# Minibinder substitutions against a Pseudomonas DUF4942 protein

The target is a DUF4942 domain-containing protein from Pseudomonas, possibly just one domain of it. The site combines a helical face with neighboring strands and loops, and presents aromatic, aliphatic and charged side chains.

Target sequence: MNADTGNAAYLGTIASMVAFLPGLSNEERTDVQNVLLDAQLFAGRQFDFKTQWGTWMYYYRSRLKARGIQQKGVVLGDSLVVSSVDDLLQATFKVSHPADRKRLGDMVQRAVAAMGVGQAAESYFQRGFDQGRLGSFQIVPCEKYELGRMLLLLCSLHLSVDDHAPGRRRLLFHFKGGSYIFDSKVYATHRDEVMRYLDGRALGLVRSASI

Starting binder, 94 residues: GVKKIDKEELKKLSPNEQAIVLSKHYQKAINELLEKVVEEGDEDIKDFIYGIDDIASDAKSMRLALKRIIDALENSDNEILQEKAREIREIVFN

Predicted starting complex, target first:
Amino acid sequence: MNADTGNAAYLGTIASMVAFLPGLSNEERTDVQNVLLDAQLFAGRQFDFKTQWGTWMYYYRSRLKARGIQQKGVVLGDSLVVSSVDDLLQATFKVSHPADRKRLGDMVQRAVAAMGVGQAAESYFQRGFDQGRLGSFQIVPCEKYELGRMLLLLCSLHLSVDDHAPGRRRLLFHFKGGSYIFDSKVYATHRDEVMRYLDGRALGLVRSASI
Amino acid sequence: GVKKIDKEELKKLSPNEQAIVLSKHYQKAINELLEKVVEEGDEDIKDFIYGIDDIASDAKSMRLALKRIIDALENSDNEILQEKAREIREIVFN
Repeated sequence: MNADTGNAAYLGTIASMVAFLPGLSNEERTDVQNVLLDAQLFAGRQFDFKTQWGTWMYYYRSRLKARGIQQKGVVLGDSLVVSSVDDLLQATFKVSHPADRKRLGDMVQRAVAAMGVGQAAESYFQRGFDQGRLGSFQIVPCEKYELGRMLLLLCSLHLSVDDHAPGRRRLLFHFKGGSYIFDSKVYATHRDEVMRYLDGRALGLVRSASI
Repeated sequence: GVKKIDKEELKKLSPNEQAIVLSKHYQKAINELLEKVVEEGDEDIKDFIYGIDDIASDAKSMRLALKRIIDALENSDNEILQEKAREIREIVFN
């Protein structure tokens, strides 16, 4: 059995983490990491993840479809004004569990903590640090539910400041996402294309983590 | 579900608070349409509507996205989607 290099990985040059529930082989984890990184790099060549968040998401999702990853459901979006770290954590919990996917939602919460989203928000609430510390985040918990099939829960978060509130610092929180099916047989017909695109582009862009 | 906004109470709010209230309202309306699209839409409708939802990122873009989604669904061949879109249009825009 392979030694554990962690149950998660930071992907790419953006604030992005894939997180794996138990049961995926090393090959399955690698395939998921690669297809997500392929989509990130494709979208990122044309659009900025932080300042062009919606358009980046559209091209990211379209690239996943081009690689055989089908969206099977929507994670309903939300737009909230949050005034504290506690409000932010409640918002992420609320939106990450609406599909009766508690284990995936719990993994989102662990990834939010590991990525320092709460710390960045706390710096804003306490010290007023600007948009350079806040921005867009991507968290993709992944669950194997049968041989050769994984569910990816794409969760994209956008945090921006709202400086209009007298006497109080606030964040504007946006959440968008969707559930996707990774079918190993379908992906296998695209793997060579993904690997060719990543050749020379992916060096050092996957960093293992334990969450 | 999404409910009509009390326009007189909305007018009492500052412009910033009006934008926040409207943003939440539009997102809730979009969500009700997305739920129906998941249940009733074919893959082409789903892909189109999901794409419009992806780019709706603030109150103004959400309002425009909502109108685009409603128009697309009212012009679809699916009577259930047509009816839901007309319902949401009446609640949000009338």

All structures and binding outcomes here are computed, not measured. Each variant is made from the best design so far, the incumbent, and compared with it. Substitutions are always in the binder. The starting design has no reliable placement on the target, so its contacts are unknown.

## Glu17→Tyr/Met62→Tyr

Tyrosines replace an acid in the binder's second helix and a methionine in its fourth. Predicted affinity decreases relative to the starting design. The variant cannot be placed reliably either, so contacts offer no explanation.

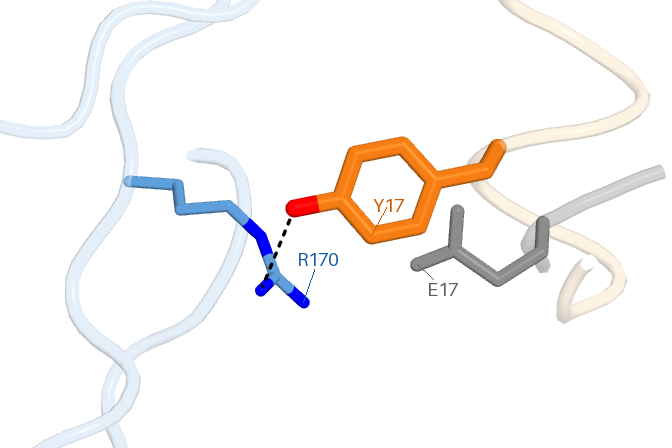
Glu17→Tyr with target Arg170, showing the old side chain in gray, the new one in orange and target residues in blue. Dashes in these pictures mark polar contacts in a single prediction; the text follows the consensus of the predictions, so the two can differ.

## Asp54→Val

An acid in the third helix becomes a branched hydrophobic residue. Modelled affinity sinks below the incumbent's, and the binding position remains uncertain.

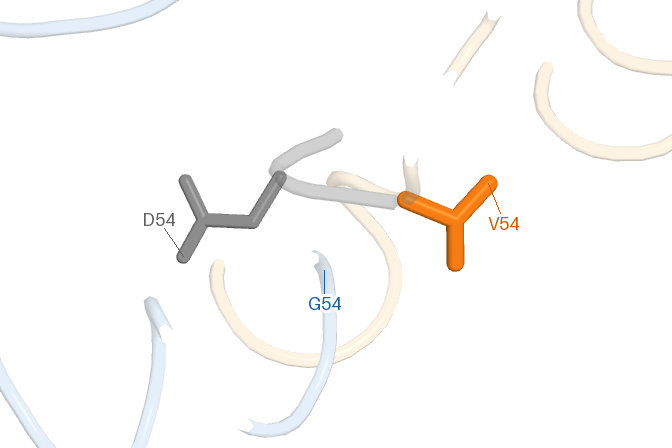
Asp54→Val with target Gly54, the old binder overlaid on the new pose.

## Val38→Ile/Asp47→Arg

This variant enlarges a second-helix side chain and reverses a third-helix charge. The modelled interaction suffers. No clear interface forms, and the two effects cannot be separated.

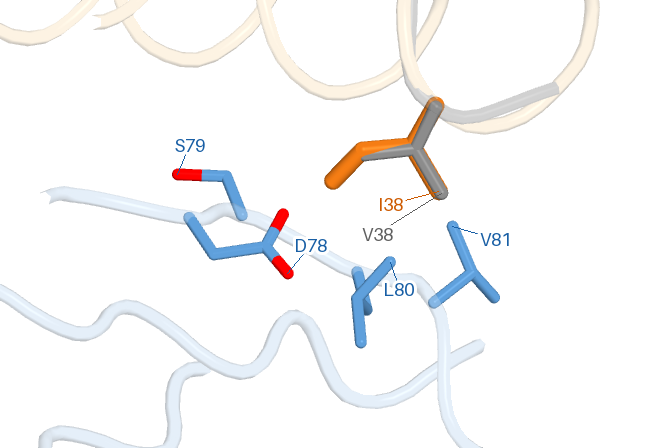
Val38→Ile with target Asp78, Ser79, Leu80 and Val81, the old binder overlaid on the new pose.

## Glu17→Ile/Ala56→Gly

Position 17 turns hydrophobic, and the loop after the third helix loses a methyl group. The predicted consequence is weakened binding, with placement still unresolved.

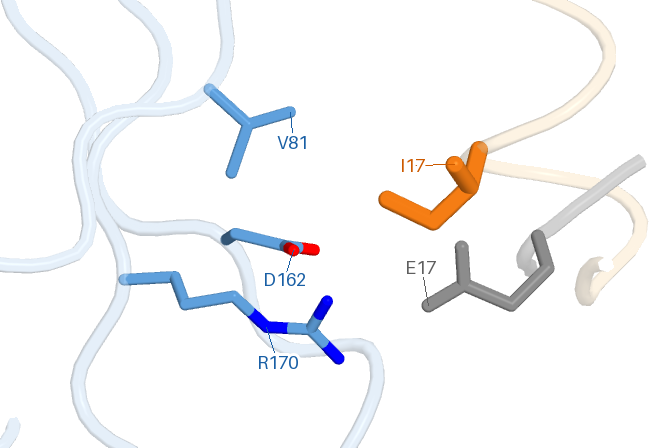
Glu17→Ile with target Val81, Asp162 and Arg170.

## Glu17→His/Gly51→Tyr

Histidine replaces the acid, and the third helix gains a large ring. Computed affinity decreases. There are no dependable contacts to implicate either substitution.

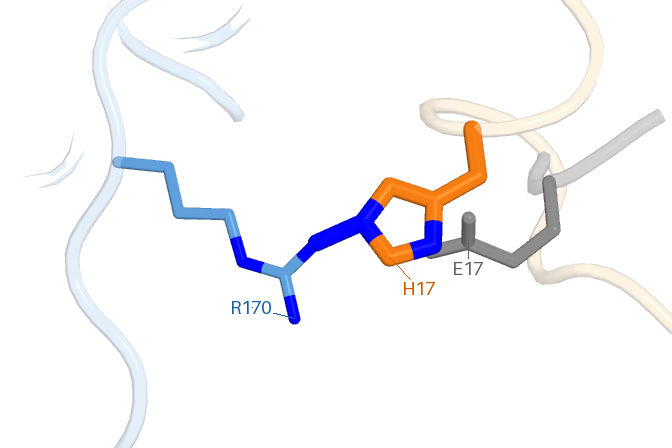
Glu17→His with target Arg170.

## Asp54→Asn/Ala56→Leu

An acid becomes its neutral amide while the nearby loop gains bulk. This variant's predicted affinity falls below the incumbent's, and it settles into no definite position.

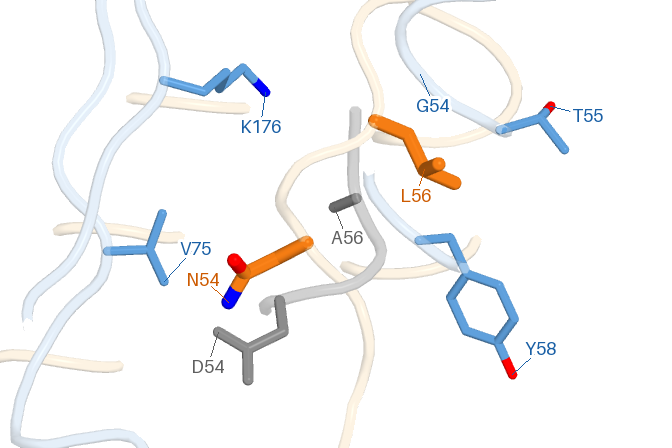
Asp54→Asn/Ala56→Leu with target Gly54, Thr55, Tyr58, Val75 and Lys176, the old binder overlaid on the new pose.

## Leu34→Phe/Val38→Glu

Two aliphatic residues, a turn apart on the second helix, become a ring and an acid. The predicted interaction suffers, for reasons the uncertain structure cannot reveal.

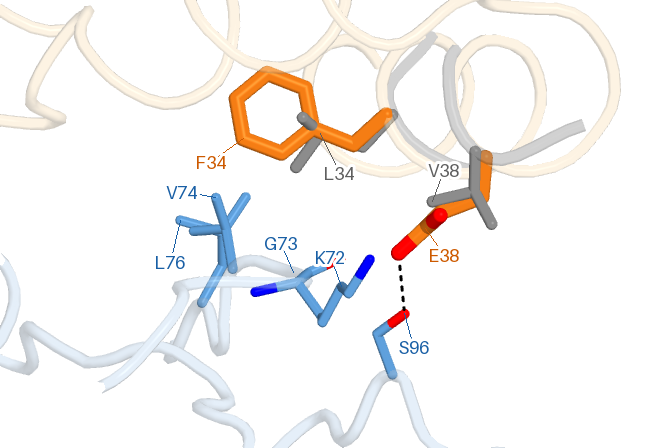
Leu34→Phe/Val38→Glu with target Lys72, Gly73, Val74, Leu76 and Ser96, the old binder overlaid on the new pose.

## Asp47→Lys

Here the charge at position 47 is reversed on its own. The expected consequence is weakened binding. Placement stays doubtful, and the starting design remains the incumbent.

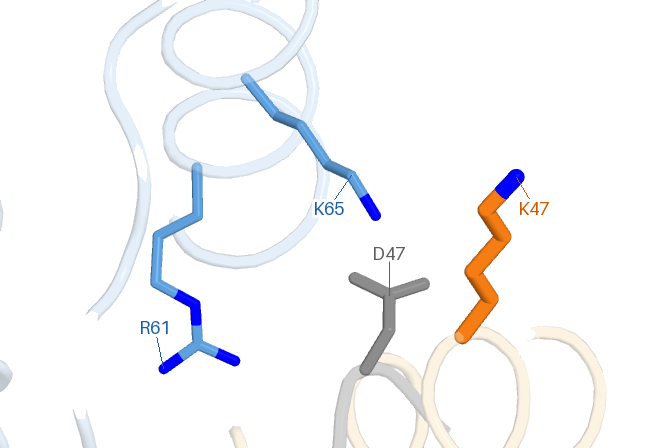
Asp47→Lys with target Arg61 and Lys65.

## Ser57→Thr

This loop substitution keeps the hydroxyl and adds a methyl group. Predicted affinity increases, and the variant becomes the incumbent. The binder now has a well-defined position, with Thr57 resting against target Trp53. The methyl may give the indole ring a nonpolar partner, or the branched side chain may steady the loop.

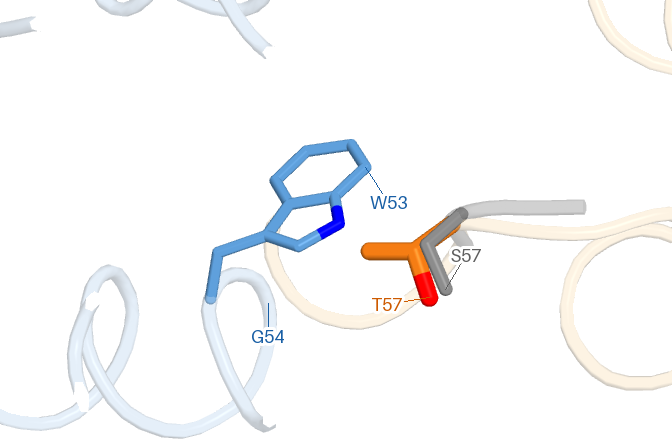
Ser57→Thr with target Trp53 and Gly54.

## Gln27→Met/Thr57→Ser

In the second helix, Gln27 lies against target Gly77 and Asp78 and hydrogen-bonds to target Lys176; Thr57 touches target Trp53. Affinity is predicted to sink far below the incumbent's, and the defined interface disappears. Returning to serine could account for that, so the cost of losing the glutamine's amide is unknown.

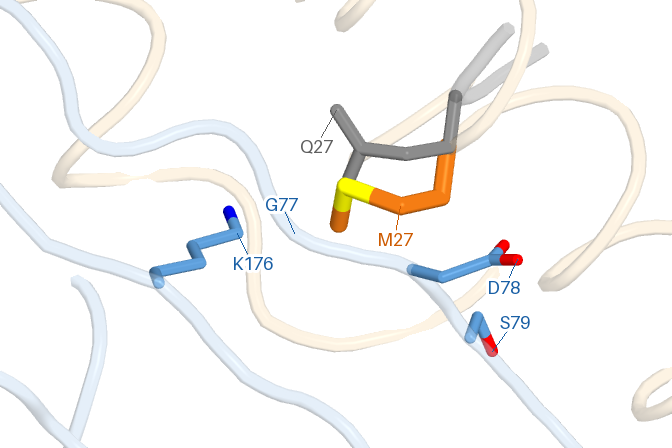
Gln27→Met with target Gly77, Asp78, Ser79 and Lys176.

## Asp54→Glu/Ala56→Leu

Asp54 contacts target Tyr58 and forms a salt bridge with target Arg61, while the backbone of Ala56 hydrogen-bonds to target Lys176. The modelled interaction suffers greatly, and the binder can no longer be placed reliably. Both side chains grow, so crowding is plausible, though neither is tested alone.

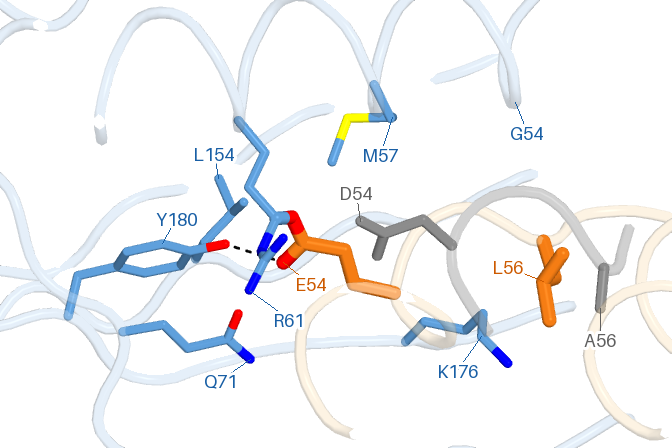
Asp54→Glu/Ala56→Leu with target Gly54, Met57, Arg61, Gln71, Leu154, Lys176 and Tyr180.

## Asp53→Glu

Asp53, in the third helix, holds target Lys176 through a salt bridge and a backbone hydrogen bond. The predicted consequence of lengthening it is weakened binding. Glu53 keeps both interactions, but binder Gln27 loses its hydrogen bond to the same lysine. The longer acid may disturb the arrangement around this shared partner.

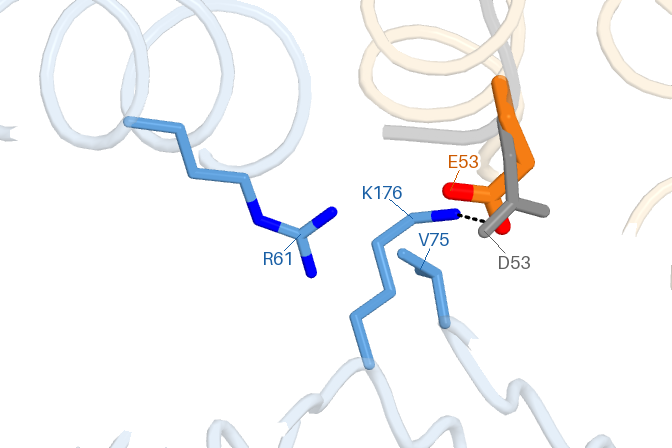
Asp53→Glu with target Arg61, Val75 and Lys176.

## Asp47→Tyr

Asp47 forms a salt bridge with target Lys65. With tyrosine there, computed affinity decreases. Tyr47 leans on that lysine and hydrogen-bonds to target Ser62, but the charge pairing is gone and binder Val38 loses contact with target Val74. A neutral ring seems a poor trade for an acid beside this basic helix.

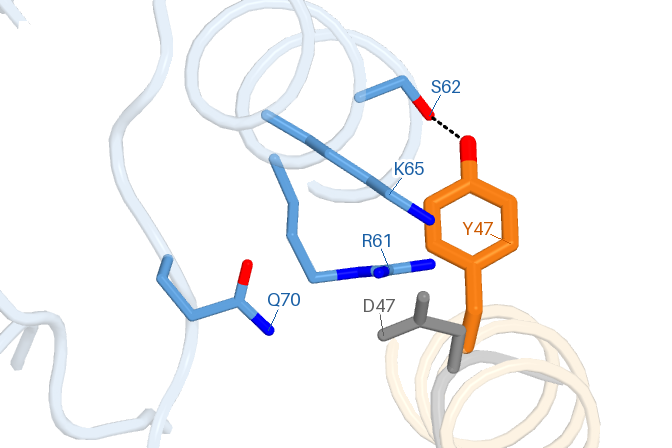
Asp47→Tyr with target Arg61, Ser62, Lys65 and Gln70.

## Glu17→Arg/Asp47→Glu

Glu17 pairs with target Arg170, and Asp47 with target Lys65. The variant's affinity is expected to fall below the incumbent's. Arg17 switches to target Asp162, Glu47 bridges target Arg61 and Lys65, and binder Gln27 slips off target Asp78. Both new residues find opposite charges, so salt bridges alone do not explain the result, and either substitution could be responsible.

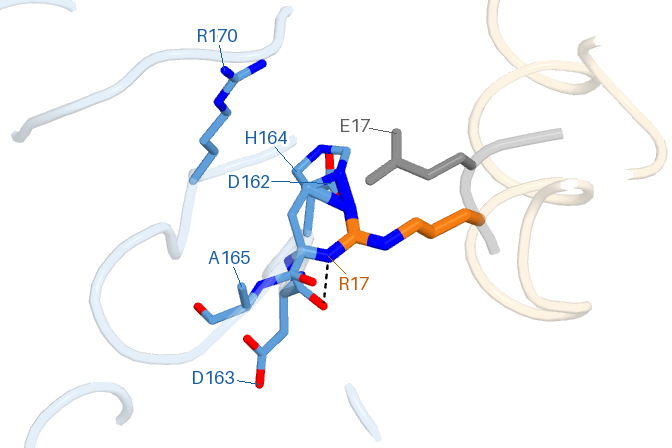
Glu17→Arg with target Asp162, Asp163, His164, Ala165 and Arg170.

## Tyr50→Leu

Tyr50, in the third helix, sits against target Gln71 and Val74. The predicted interaction suffers with leucine, and the binder's position becomes uncertain again. A smaller, branched side chain probably cannot cover this strand surface as a flat ring does.

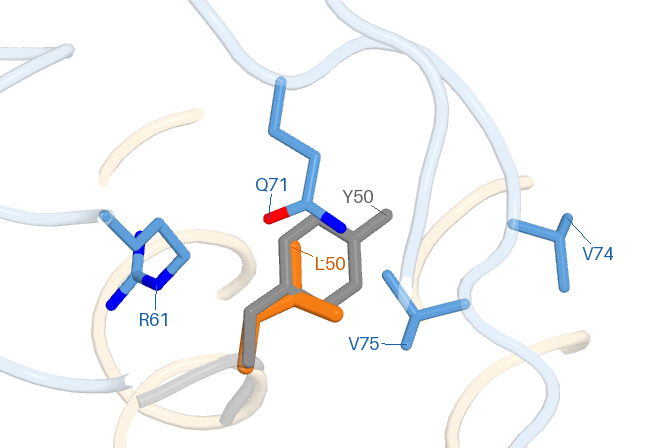
Tyr50→Leu with target Arg61, Gln71, Val74 and Val75.

## Glu17→Asp/Lys24→Arg

Glu17 pairs with target Arg170, while Lys24, two turns along the helix, only grazes target Ser79. The predicted consequence is greatly strengthened binding, and this variant becomes the incumbent.

Asp17 bridges target Arg168 and Arg170, despite lying near the like-charged target Asp162. Arg24 forms a salt bridge with target Asp78, lies along target Ser79 and hydrogen-bonds to its backbone. Binder Gln27 loses its contact with target Asp78. The shorter acid may fit the basic loop better, and arginine's broad guanidinium group may engage the strand better than lysine's amine, but the gain belongs to the pair.

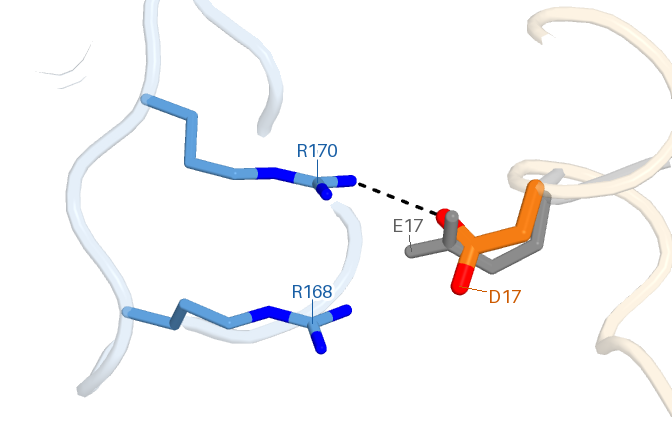
Glu17→Asp with target Arg168 and Arg170.

## Tyr50→Phe

In this incumbent, Tyr50 contacts target Gln71. Removing its hydroxyl increases predicted affinity, and the substitution is kept. Phe50 nestles against target Arg61, Gln71 and Val74. Elsewhere, binder Gln27 meets target Ser79, binder Val38 meets target Gly73, and binder Glu43 forms a salt bridge with target Lys72. Together with the leucine result, this suggests that the ring is what matters, and that it seats better without a polar tip.

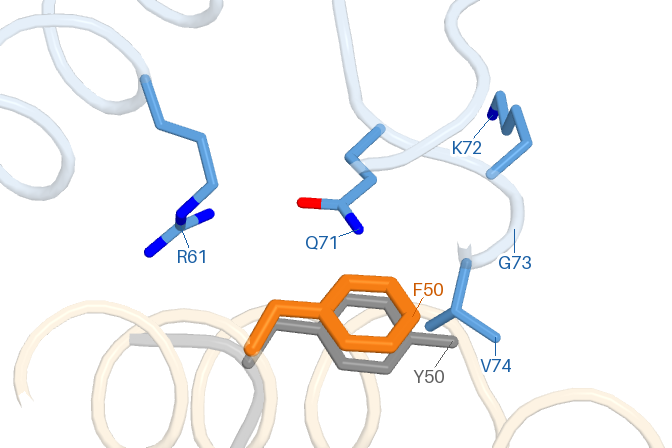
Tyr50→Phe with target Arg61, Gln71, Lys72, Gly73 and Val74.

## The design with Glu17→Asp/Lys24→Arg/Tyr50→Phe/Ser57→Thr

The best design carries these four substitutions. It has a well-defined modelled interface and is predicted to bind far better than the starting design.

Final binder: GVKKIDKEELKKLSPNDQAIVLSRHYQKAINELLEKVVEEGDEDIKDFIFGIDDIATDAKSMRLALKRIIDALENSDNEILQEKAREIREIVFN

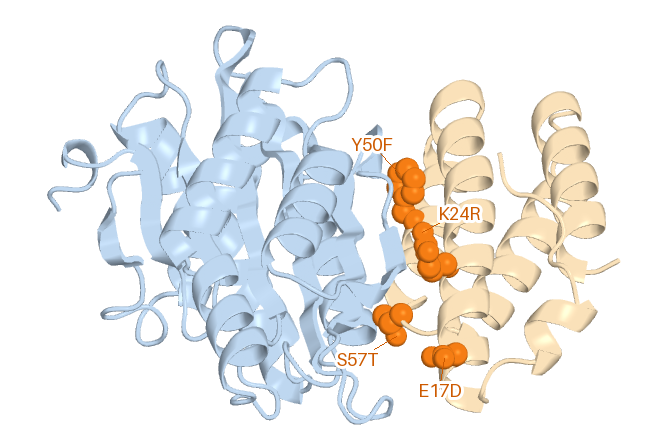
The final complex, with the target in pale blue, the binder in pale orange and side chains that differ from the start as orange spheres.

## What the target wants from a binder

The predictions favor a nonpolar aromatic ring at binder position 50, against target Arg61, Gln71 and Val74, and threonine at position 57, against target Trp53. Single substitutions support both choices.

They also favor short acids facing the target's basic residues: binder Asp47 with Arg61 and Lys65, Asp53 with Lys176, Asp54 with Arg61, and Asp17 with Arg170. Asp17 is supported only jointly with binder Arg24, which in the final model contacts target Ser79 and Leu80 and hydrogen-bonds to the serine's backbone. That pair's salt bridges to target Arg168 and Asp78 do not persist in the final model.

Along the second helix, binder Ile20 meets target Val81 and Leu172, Leu34 and Val38 cover target Val74, and Gln27 and Asn31 follow the target from Leu76 to Ser79. Binder Asn16 hydrogen-bonds to target Asp162, binder Glu43 pairs with target Lys72, and the backbone of binder Ala56 holds target Lys176. None of these positions is tested alone.

On the binder, the predictions argue against leucine at 50, serine at 57, tyrosine at 47, glutamate at 53, and enlarging 54 and 56 together. Lysine at 47 and valine at 54 also fare worse, though that evidence comes from designs with no reliable placement.